# An antibody Fv against a Methanomicrobiales zinc-finger domain

The surface covered by this antibody centered on two cysteine-bearing loops of a transcription factor zinc-finger domain-containing protein from Methanomicrobiales. It extended over the neighboring strands and out to the ends of the chain.

Target: MNGVNSCPRCSGHAVFKIEPSGRSHKSGYFQCPNCGLKLGEVVATNAVPDSAIQEYAAISWDRKAQRWRPEDE

Starting Fv: VH: EVQLVQSGAEVKKPGSSVKVSCKASGYTLTRNLIHWVRQAPGQSLEWIGYIDPYNGKTDYNQKFKNRATLTVDNPTNTAYMELSSLRSEDTAFYYCVNFGHNSAYWGQGTLVTVSS VL: DIQLTQSPSTLSASVGDRVTITCRASESLSYNGYNYLTWFQQKPGKAPKLLMYAASKLASGVPSRFSGSGSGTEFTLTISSLQPDDFATYYCQQYKDLSRSFGQGTKVEVK

Modelled complex:
């Protein structure tokens, strides 16, 4: 998986991030580091490989990015 | 044309506060983050923090976290930075900035001078 | 926090010289083939001006004598033949996360 579609807010290039979510879980998501838009968060147990979380988060980012709309448009 | 126009220079006494405004034109403020950056005369650029005008989220450089407050007023398309408990080392040019993924729009800068 | 260190801090050069400035990051600024590093030029009394983004891409209106390279934690800005307009201070900046860390600056001054 080489990446995700461009950020729908600012056309930037999103980065996968993974963080602890309590002691037994972790949260993976893509976030645009230019404008902060965060899409496609996946929470899983620590036993799930990060690469699997990234795959799910990437699919979710692309799907949500197609439907994203700025509130003031 | 995208522009960020800041309020004028300020002279402040130690211990007081300053609030700098940054009015955007040529785009709607909620379309990107507004960053604040300062530069003491002859010194390096120093990041203060950002605000996301879309949802009001902020984050700050740890150095400023207890003294800086970033806000927006979306109806007037204006961002604000307030810095409290001013000291002489806060004397600097303060800039608001829109960092695009392939562009950067800087305000003209606001000189804040802190002296007794 | 991602820290950026530039070298040298000050550089004396003459018109026509090839100038190279280095920026090192405390962690990788690369992801999926993209480098989250920006170069700014600043002249006294003015706001910084965007020179390069994505480490190697010229911003609009920037002369081709400027070039950028690097990946991971080490990046360079090169001026192939220094012109009088190029005497300024140069800053690298990371944008891989929402913070905007800057290098301490490199002043390019007349020899």

All structures and effects on binding were computed, and none was measured. Numbering is sequential along each chain. Antibody residues are labeled heavy or light, and the others belong to the target. Each candidate was built from the best design so far, the incumbent, and compared with it.

## The contacts around the cysteine loops

The first candidate combined heavy T30S/L33A with light Y31F. Heavy T30 had hydrogen-bonded to target R9 and D72, and heavy L33 had rested on C35. Light Y31 had covered V15, F16 and F30 and hydrogen-bonded to Q54. Predicted affinity fell sharply, and no reliable pose emerged. Shortening the leucine may have left a gap over C35, though the other mutations could have contributed.

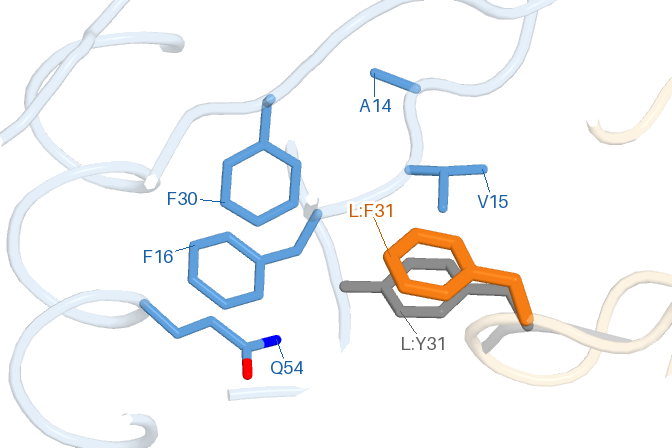
Light Y31F laid onto the earlier pose, with the old side chain gray, the new one orange, and target A14, V15, F16, F30 and Q54 blue. These views use one predicted model apiece and draw its polar contacts as dashes; a bond that most other predictions lack is treated as absent in the text.

Heavy L33A appeared again, in heavy L33A/D52N with light Y36F. Heavy D52 had formed a salt bridge with target R9, while light Y36 had lain against H13, V15 and P33 and hydrogen-bonded to the H13 backbone. The calculation strongly disfavored this candidate and could not place it with confidence. It had given up a charge, a hydroxyl and nonpolar bulk at once, so the cause was ambiguous.

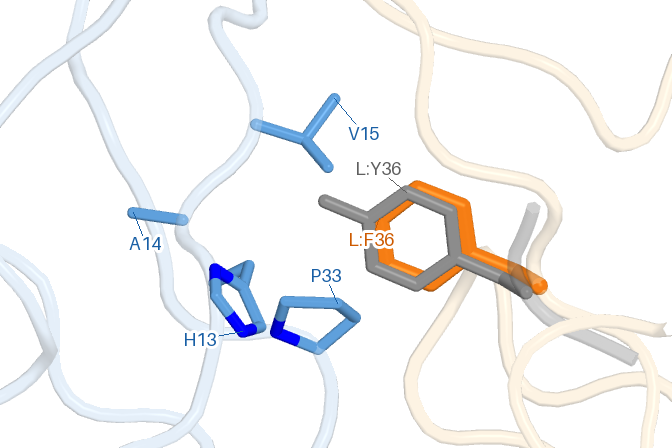
Light Y36F laid onto the earlier pose, near target H13, A14, V15 and P33.

In heavy N32L/F99L, the asparagine had only grazed target R9, N34 and C35, and the phenylalanine had made a backbone hydrogen bond to N34. Predicted affinity rose, and this became the incumbent. Heavy L32 packed on C10 and N34, heavy L99 kept the backbone bond, and heavy L33 and G100 gained their own to N34. A closer fit around N34 apparently outweighed losing the bonds from heavy T30, R31 and D52 to R9.

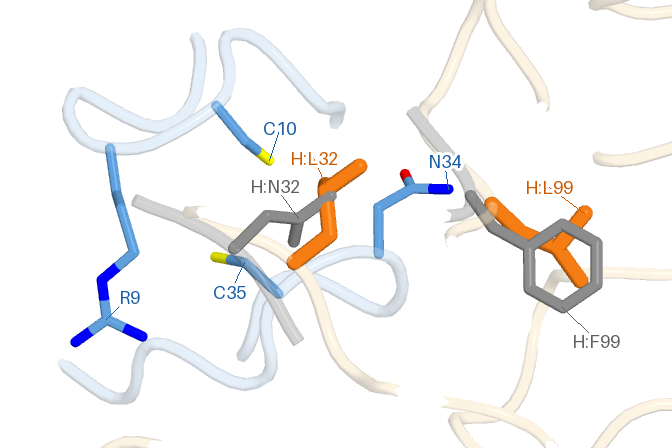
Heavy N32L/F99L with target R9, C10, N34 and C35.

Next came heavy L99F/H101P with light Y34D. Heavy L99 had bonded to target N34 through its backbone, heavy H101 had bonded to the C10 backbone and lain over S11 and G12, and light Y34 had touched H13. The predicted effect was about neutral, so the incumbent stayed. The proline packed on C10, S11, G12 and N34, and the aspartate hydrogen-bonded to H13. These gains perhaps offset the loss of the histidine's bond and of heavy L33's backbone bond to N34.

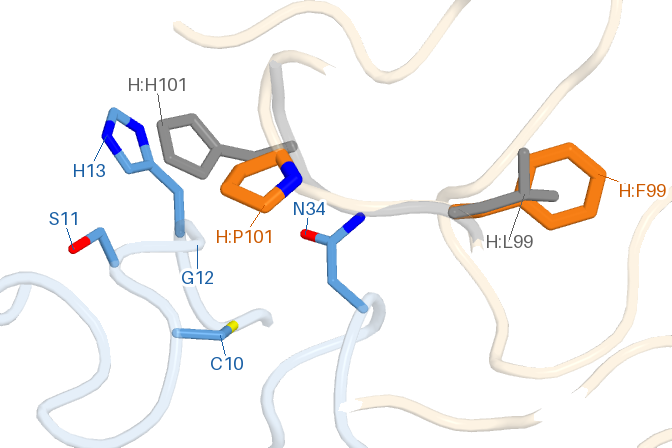
Heavy L99F/H101P with target C10, S11, G12, H13 and N34.

## The light-chain loops and the heavy-chain rim

Light N32P/G33N/D97E changed an asparagine that had packed on target N2 and G3 and bonded to the N2 backbone, a glycine with no steady contact, and an aspartate that just reached P33. It came out far behind in the prediction. The proline touched M1 and G3 without a hydrogen bond, and the other two residues added nothing. The missing bond, or proline's constraint on the loop, was a plausible cause.

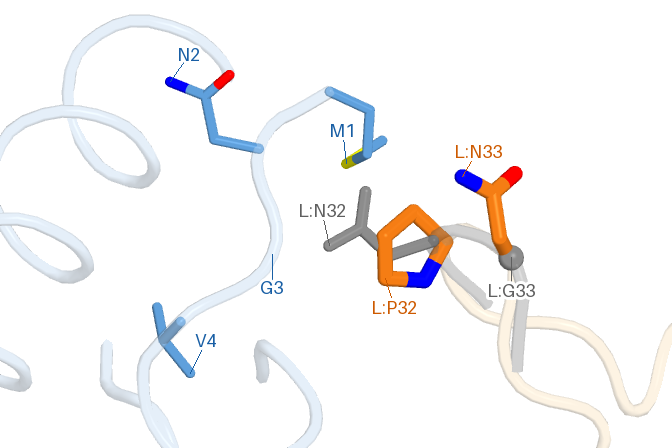
Light N32P/G33N beside target M1, N2, G3 and V4.

Heavy R31Q/H101Y was paired with light Y95T. Heavy R31 had leaned on target R9, heavy H101 on the C10–G12 turn, and light Y95 only faintly on P33 and N34. The predicted effect was strongly negative. The glutamine made a backbone bond to R9, heavy D52 regained its salt bridge, and the new tyrosine reached H13. However, heavy L32, L33 and L99 all lost contacts with N34, perhaps because the larger ring shifted the heavy chain.

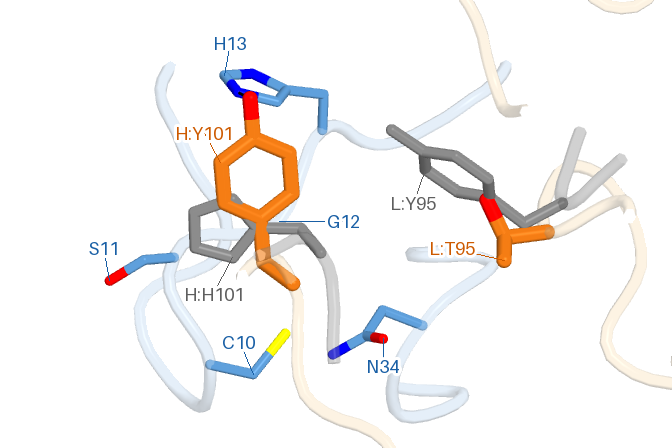
Heavy H101Y and light Y95T with target C10, S11, G12, H13 and N34.

Heavy L33M with light Y31R/L98V altered three packing residues: heavy L33 on target N34 and C35, light Y31 on V15 and F30, and light L98 on Q31 and P33. The set was expected to hurt badly and yielded no trustworthy complex. Methionine and valine are both nonpolar, so leucine's shape may have mattered, although the added charge was also a suspect.

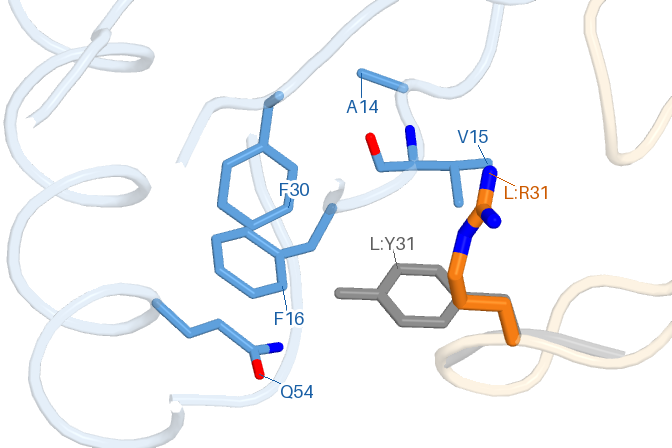
Light Y31R laid onto the earlier pose, near target A14, V15, F16, F30 and Q54.

Heavy Y54R/L99F with light G33N replaced a tyrosine lying against target R9 and E73, the leucine bonded to N34, and the uncontacted glycine. Predicted affinity was essentially unchanged, and the incumbent remained. The arginine packed on the same two residues, bringing like charges together at R9. Heavy L32, L33 and F99 all loosened around N34, and the contacts did not explain why this cost so little.

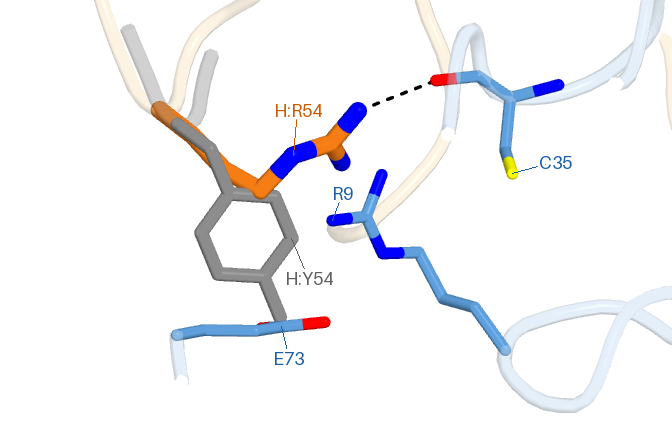
Heavy Y54R with target R9, C35 and E73.

In light Y34G/Y36H/R100L, both tyrosines had touched target H13, light Y36 had also covered V15 and P33, and the arginine had bonded to the P33 backbone. Predicted affinity dropped steeply, with no dependable pose. Leucine's side chain cannot donate a hydrogen bond and histidine has less reach than tyrosine, so the hold on P33 may have weakened from two sides.

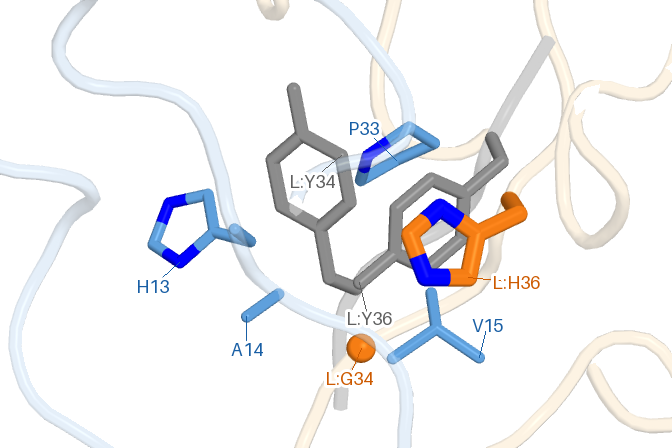
Light Y34G/Y36H with target H13, A14, V15 and P33.

Heavy Y54N/G100N with light Y34S followed. The old residues had, respectively, packed on target R9 and E73, made a backbone bond to N34, and packed on H13. The calculation disfavored it heavily. All three replacements made only glancing contact, and heavy L32 and L33 lost interactions with N34. Glycine may have been needed to let CDR-H3 approach that closely.

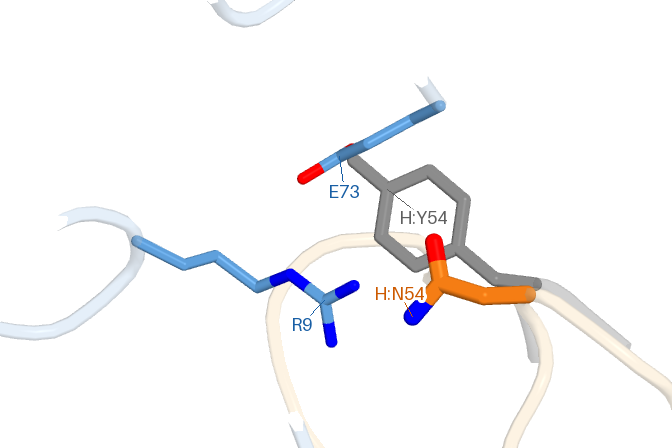
Heavy Y54N with target R9 and E73.

Heavy L32N/D52V with light N32L removed the leucine on target C10 and N34, an aspartate now scarcely touching C35, and the asparagine bonded to N2. This candidate finished far behind in the prediction, its placement uncertain. The starting design had docked with heavy N32, so that reversal alone seemed an incomplete explanation. Swapping two polar residues for nonpolar ones probably added to the damage.

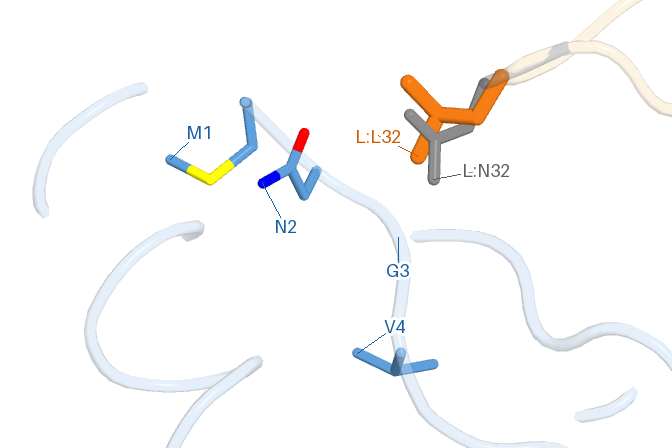
Light N32L beside target M1, N2, G3 and V4.

## Target P33, N34 and their neighbors

Light Y36S/L98F/R100K changed three residues that had converged on target P33, the first two by packing and the third by a hydrogen bond to its backbone. The predicted effect was severely negative, and no convincing pose was found. Serine removed a ring, phenylalanine added bulk, and lysine kept the charge without arginine's geometry. Any of these could have spoiled the fit.

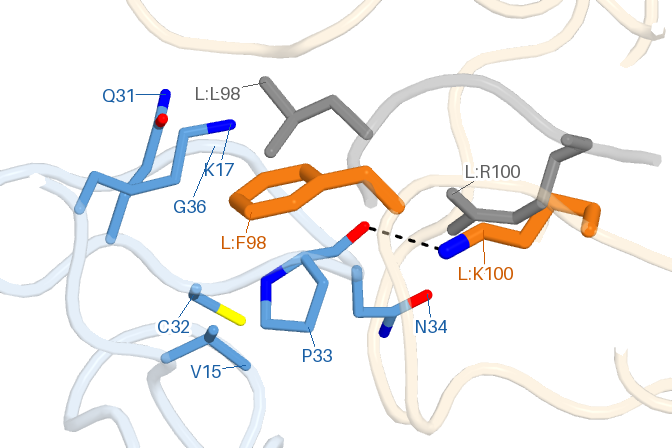
Light L98F/R100K with target V15, K17, Q31, C32, P33, N34 and G36.

Heavy L33I came with light Y36L/K96R. Heavy L33 had sat on target N34 and C35, light Y36 on H13, V15 and P33, and light K96 at the fringe of V15 and P33. These mutations were expected to hurt greatly, and the complex was not confidently modeled. Isoleucine branches closer to the backbone and leucine lacks tyrosine's hydroxyl, suggesting that nonpolar character alone was insufficient.

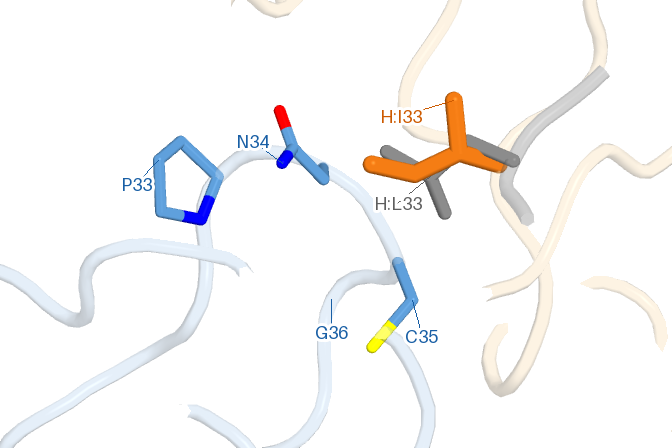
Heavy L33I with target P33, N34, C35 and G36.

Heavy R31L/L32F/D52N replaced the arginine against target R9, the leucine against C10 and N34, and the aspartate near C35. Predicted affinity fell a long way, again without a credible pose. Phenylalanine may have been too large for the space beside C10, but its effect could not be separated from the removal of two charges.

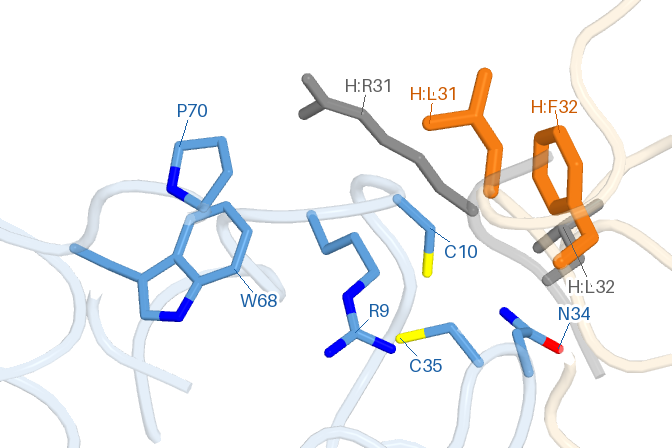
Heavy R31L/L32F with target R9, C10, N34, C35, W68 and P70.

## The flanks of the interface and CDR-H3

Heavy Y54R/L99F returned, this time with light Y31T. Heavy Y54 had packed on target R9 and E73, heavy L99 had bonded to N34, and light Y31 had covered V15 and F30 and bonded to Q54. The calculation favored this candidate, making it the incumbent. The arginine, still near R9, hydrogen-bonded to the C35 backbone, and heavy F99 kept the N34 bond. The threonine barely reached Q54, while light Y36 gained a bond to the A14 backbone. Since the same heavy pair had been neutral alongside light G33N, the smaller light residue may have let the Fv settle better.

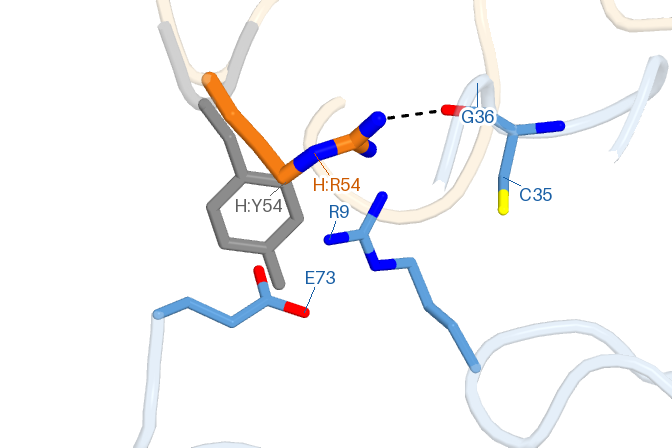
Heavy Y54R with target R9, C35, G36 and E73.

Heavy H101P with light G33N/Y34G altered the histidine on the target's C10–G12 turn, the uncontacted glycine, and the tyrosine on H13. It came out ahead in the prediction and took over as incumbent. The proline packed on C10, S11, G12 and N34. Light N33 now lay against G3 and V4 and bonded to the V4 backbone, light G34 made no steady contact, and light K96 reached V15. Each mutation had appeared before without a gain, so context seemed decisive. The neighboring glycine perhaps freed the asparagine to turn toward the target.

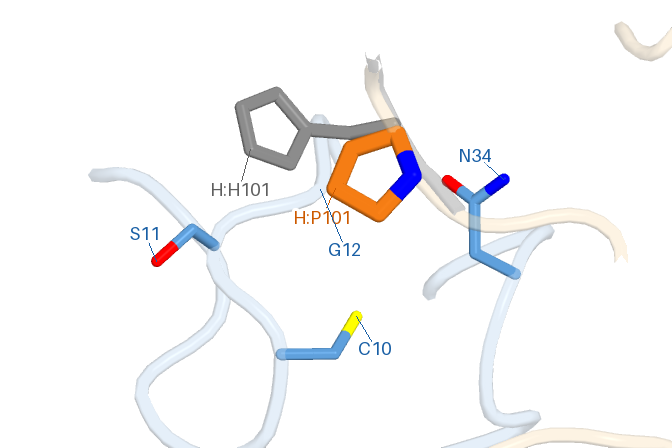
Heavy H101P with target C10, S11, G12 and N34.

In heavy L33A/P101H with light T31S, the leucine had spanned target N34, C35 and G36, the proline had covered the C10–G12 turn and N34, and the threonine had only brushed V15. Predicted affinity declined sharply, and no reliable pose remained. Histidine had been tolerated in earlier incumbents and the threonine touched little, which made the alanine the likeliest cause.

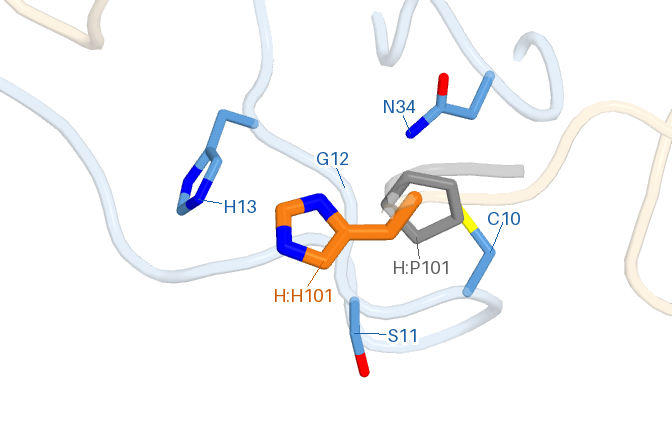
Heavy P101H with target C10, S11, G12, H13 and N34.

Heavy L33S with light Y95L/R100G changed that same leucine, a tyrosine just touching target P33, and the arginine bonded to the P33 backbone. The calculation strongly disfavored it and gave no confident placement. Two long side chains had been cut back, probably leaving the P33–G36 loop poorly supported.

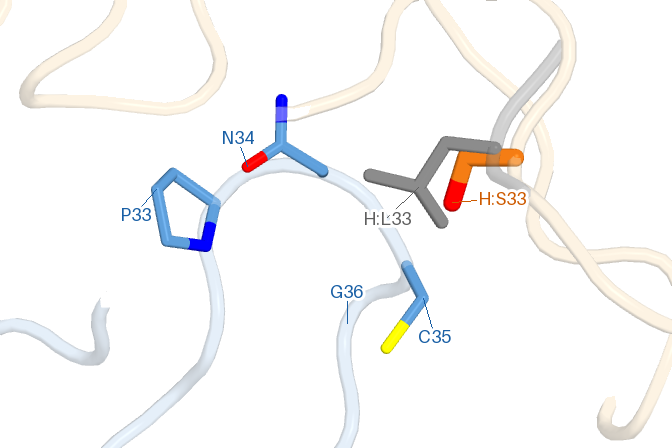
Heavy L33S laid onto the earlier pose, near target P33, N34, C35 and G36.

## The whole interface

The best design carried heavy N32L/Y54R/H101P and light Y31T/G33N/Y34G, with heavy F99 restored. Its predicted affinity was far above that of the start, and its interface was modeled with confidence.

Final Fv: VH: EVQLVQSGAEVKKPGSSVKVSCKASGYTLTRLLIHWVRQAPGQSLEWIGYIDPRNGKTDYNQKFKNRATLTVDNPTNTAYMELSSLRSEDTAFYYCVNFGPNSAYWGQGTLVTVSS VL: DIQLTQSPSTLSASVGDRVTITCRASESLSTNNGNYLTWFQQKPGKAPKLLMYAASKLASGVPSRFSGSGSGTEFTLTISSLQPDDFATYYCQQYKDLSRSFGQGTKVEVK

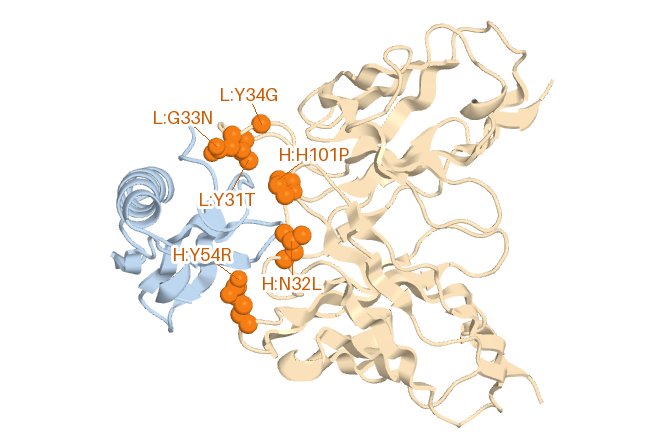
The final complex, with the target pale blue, the binder pale orange, and side chains that differ from the start as orange spheres.

The predictions favored a close fit around the target's P33–G36 loop. Leucines at heavy 32 and 33 covered N34 and C35, while the backbones of heavy L33, F99 and G100 bonded to N34. Phenylalanine and leucine both served at heavy 99. On the light side, Y36 supplied a ring for H13, V15 and P33 and hydrogen bonds to the H13 and A14 backbone, L98 packed on Q31 and P33, and R100 bonded to the P33 backbone.

Around this core, the favored combination had a compact proline at heavy 101 over the C10–G12 turn, small residues at light 31 and 34, and asparagines at light 32 and 33 to bond with the target's amino-terminal backbone. In the final model, heavy R54 and light D97 formed salt bridges with target E73 and K17.

The predictions argued against replacing heavy L33, light Y36 or light R100, even conservatively, since every candidate that did so lost a reliable pose. With less evidence, they also favored keeping heavy L32, D52 and G100 and light N32 and L98, and avoiding tyrosine at heavy 101. Because the mutations always came in groups, these preferences remained inferences.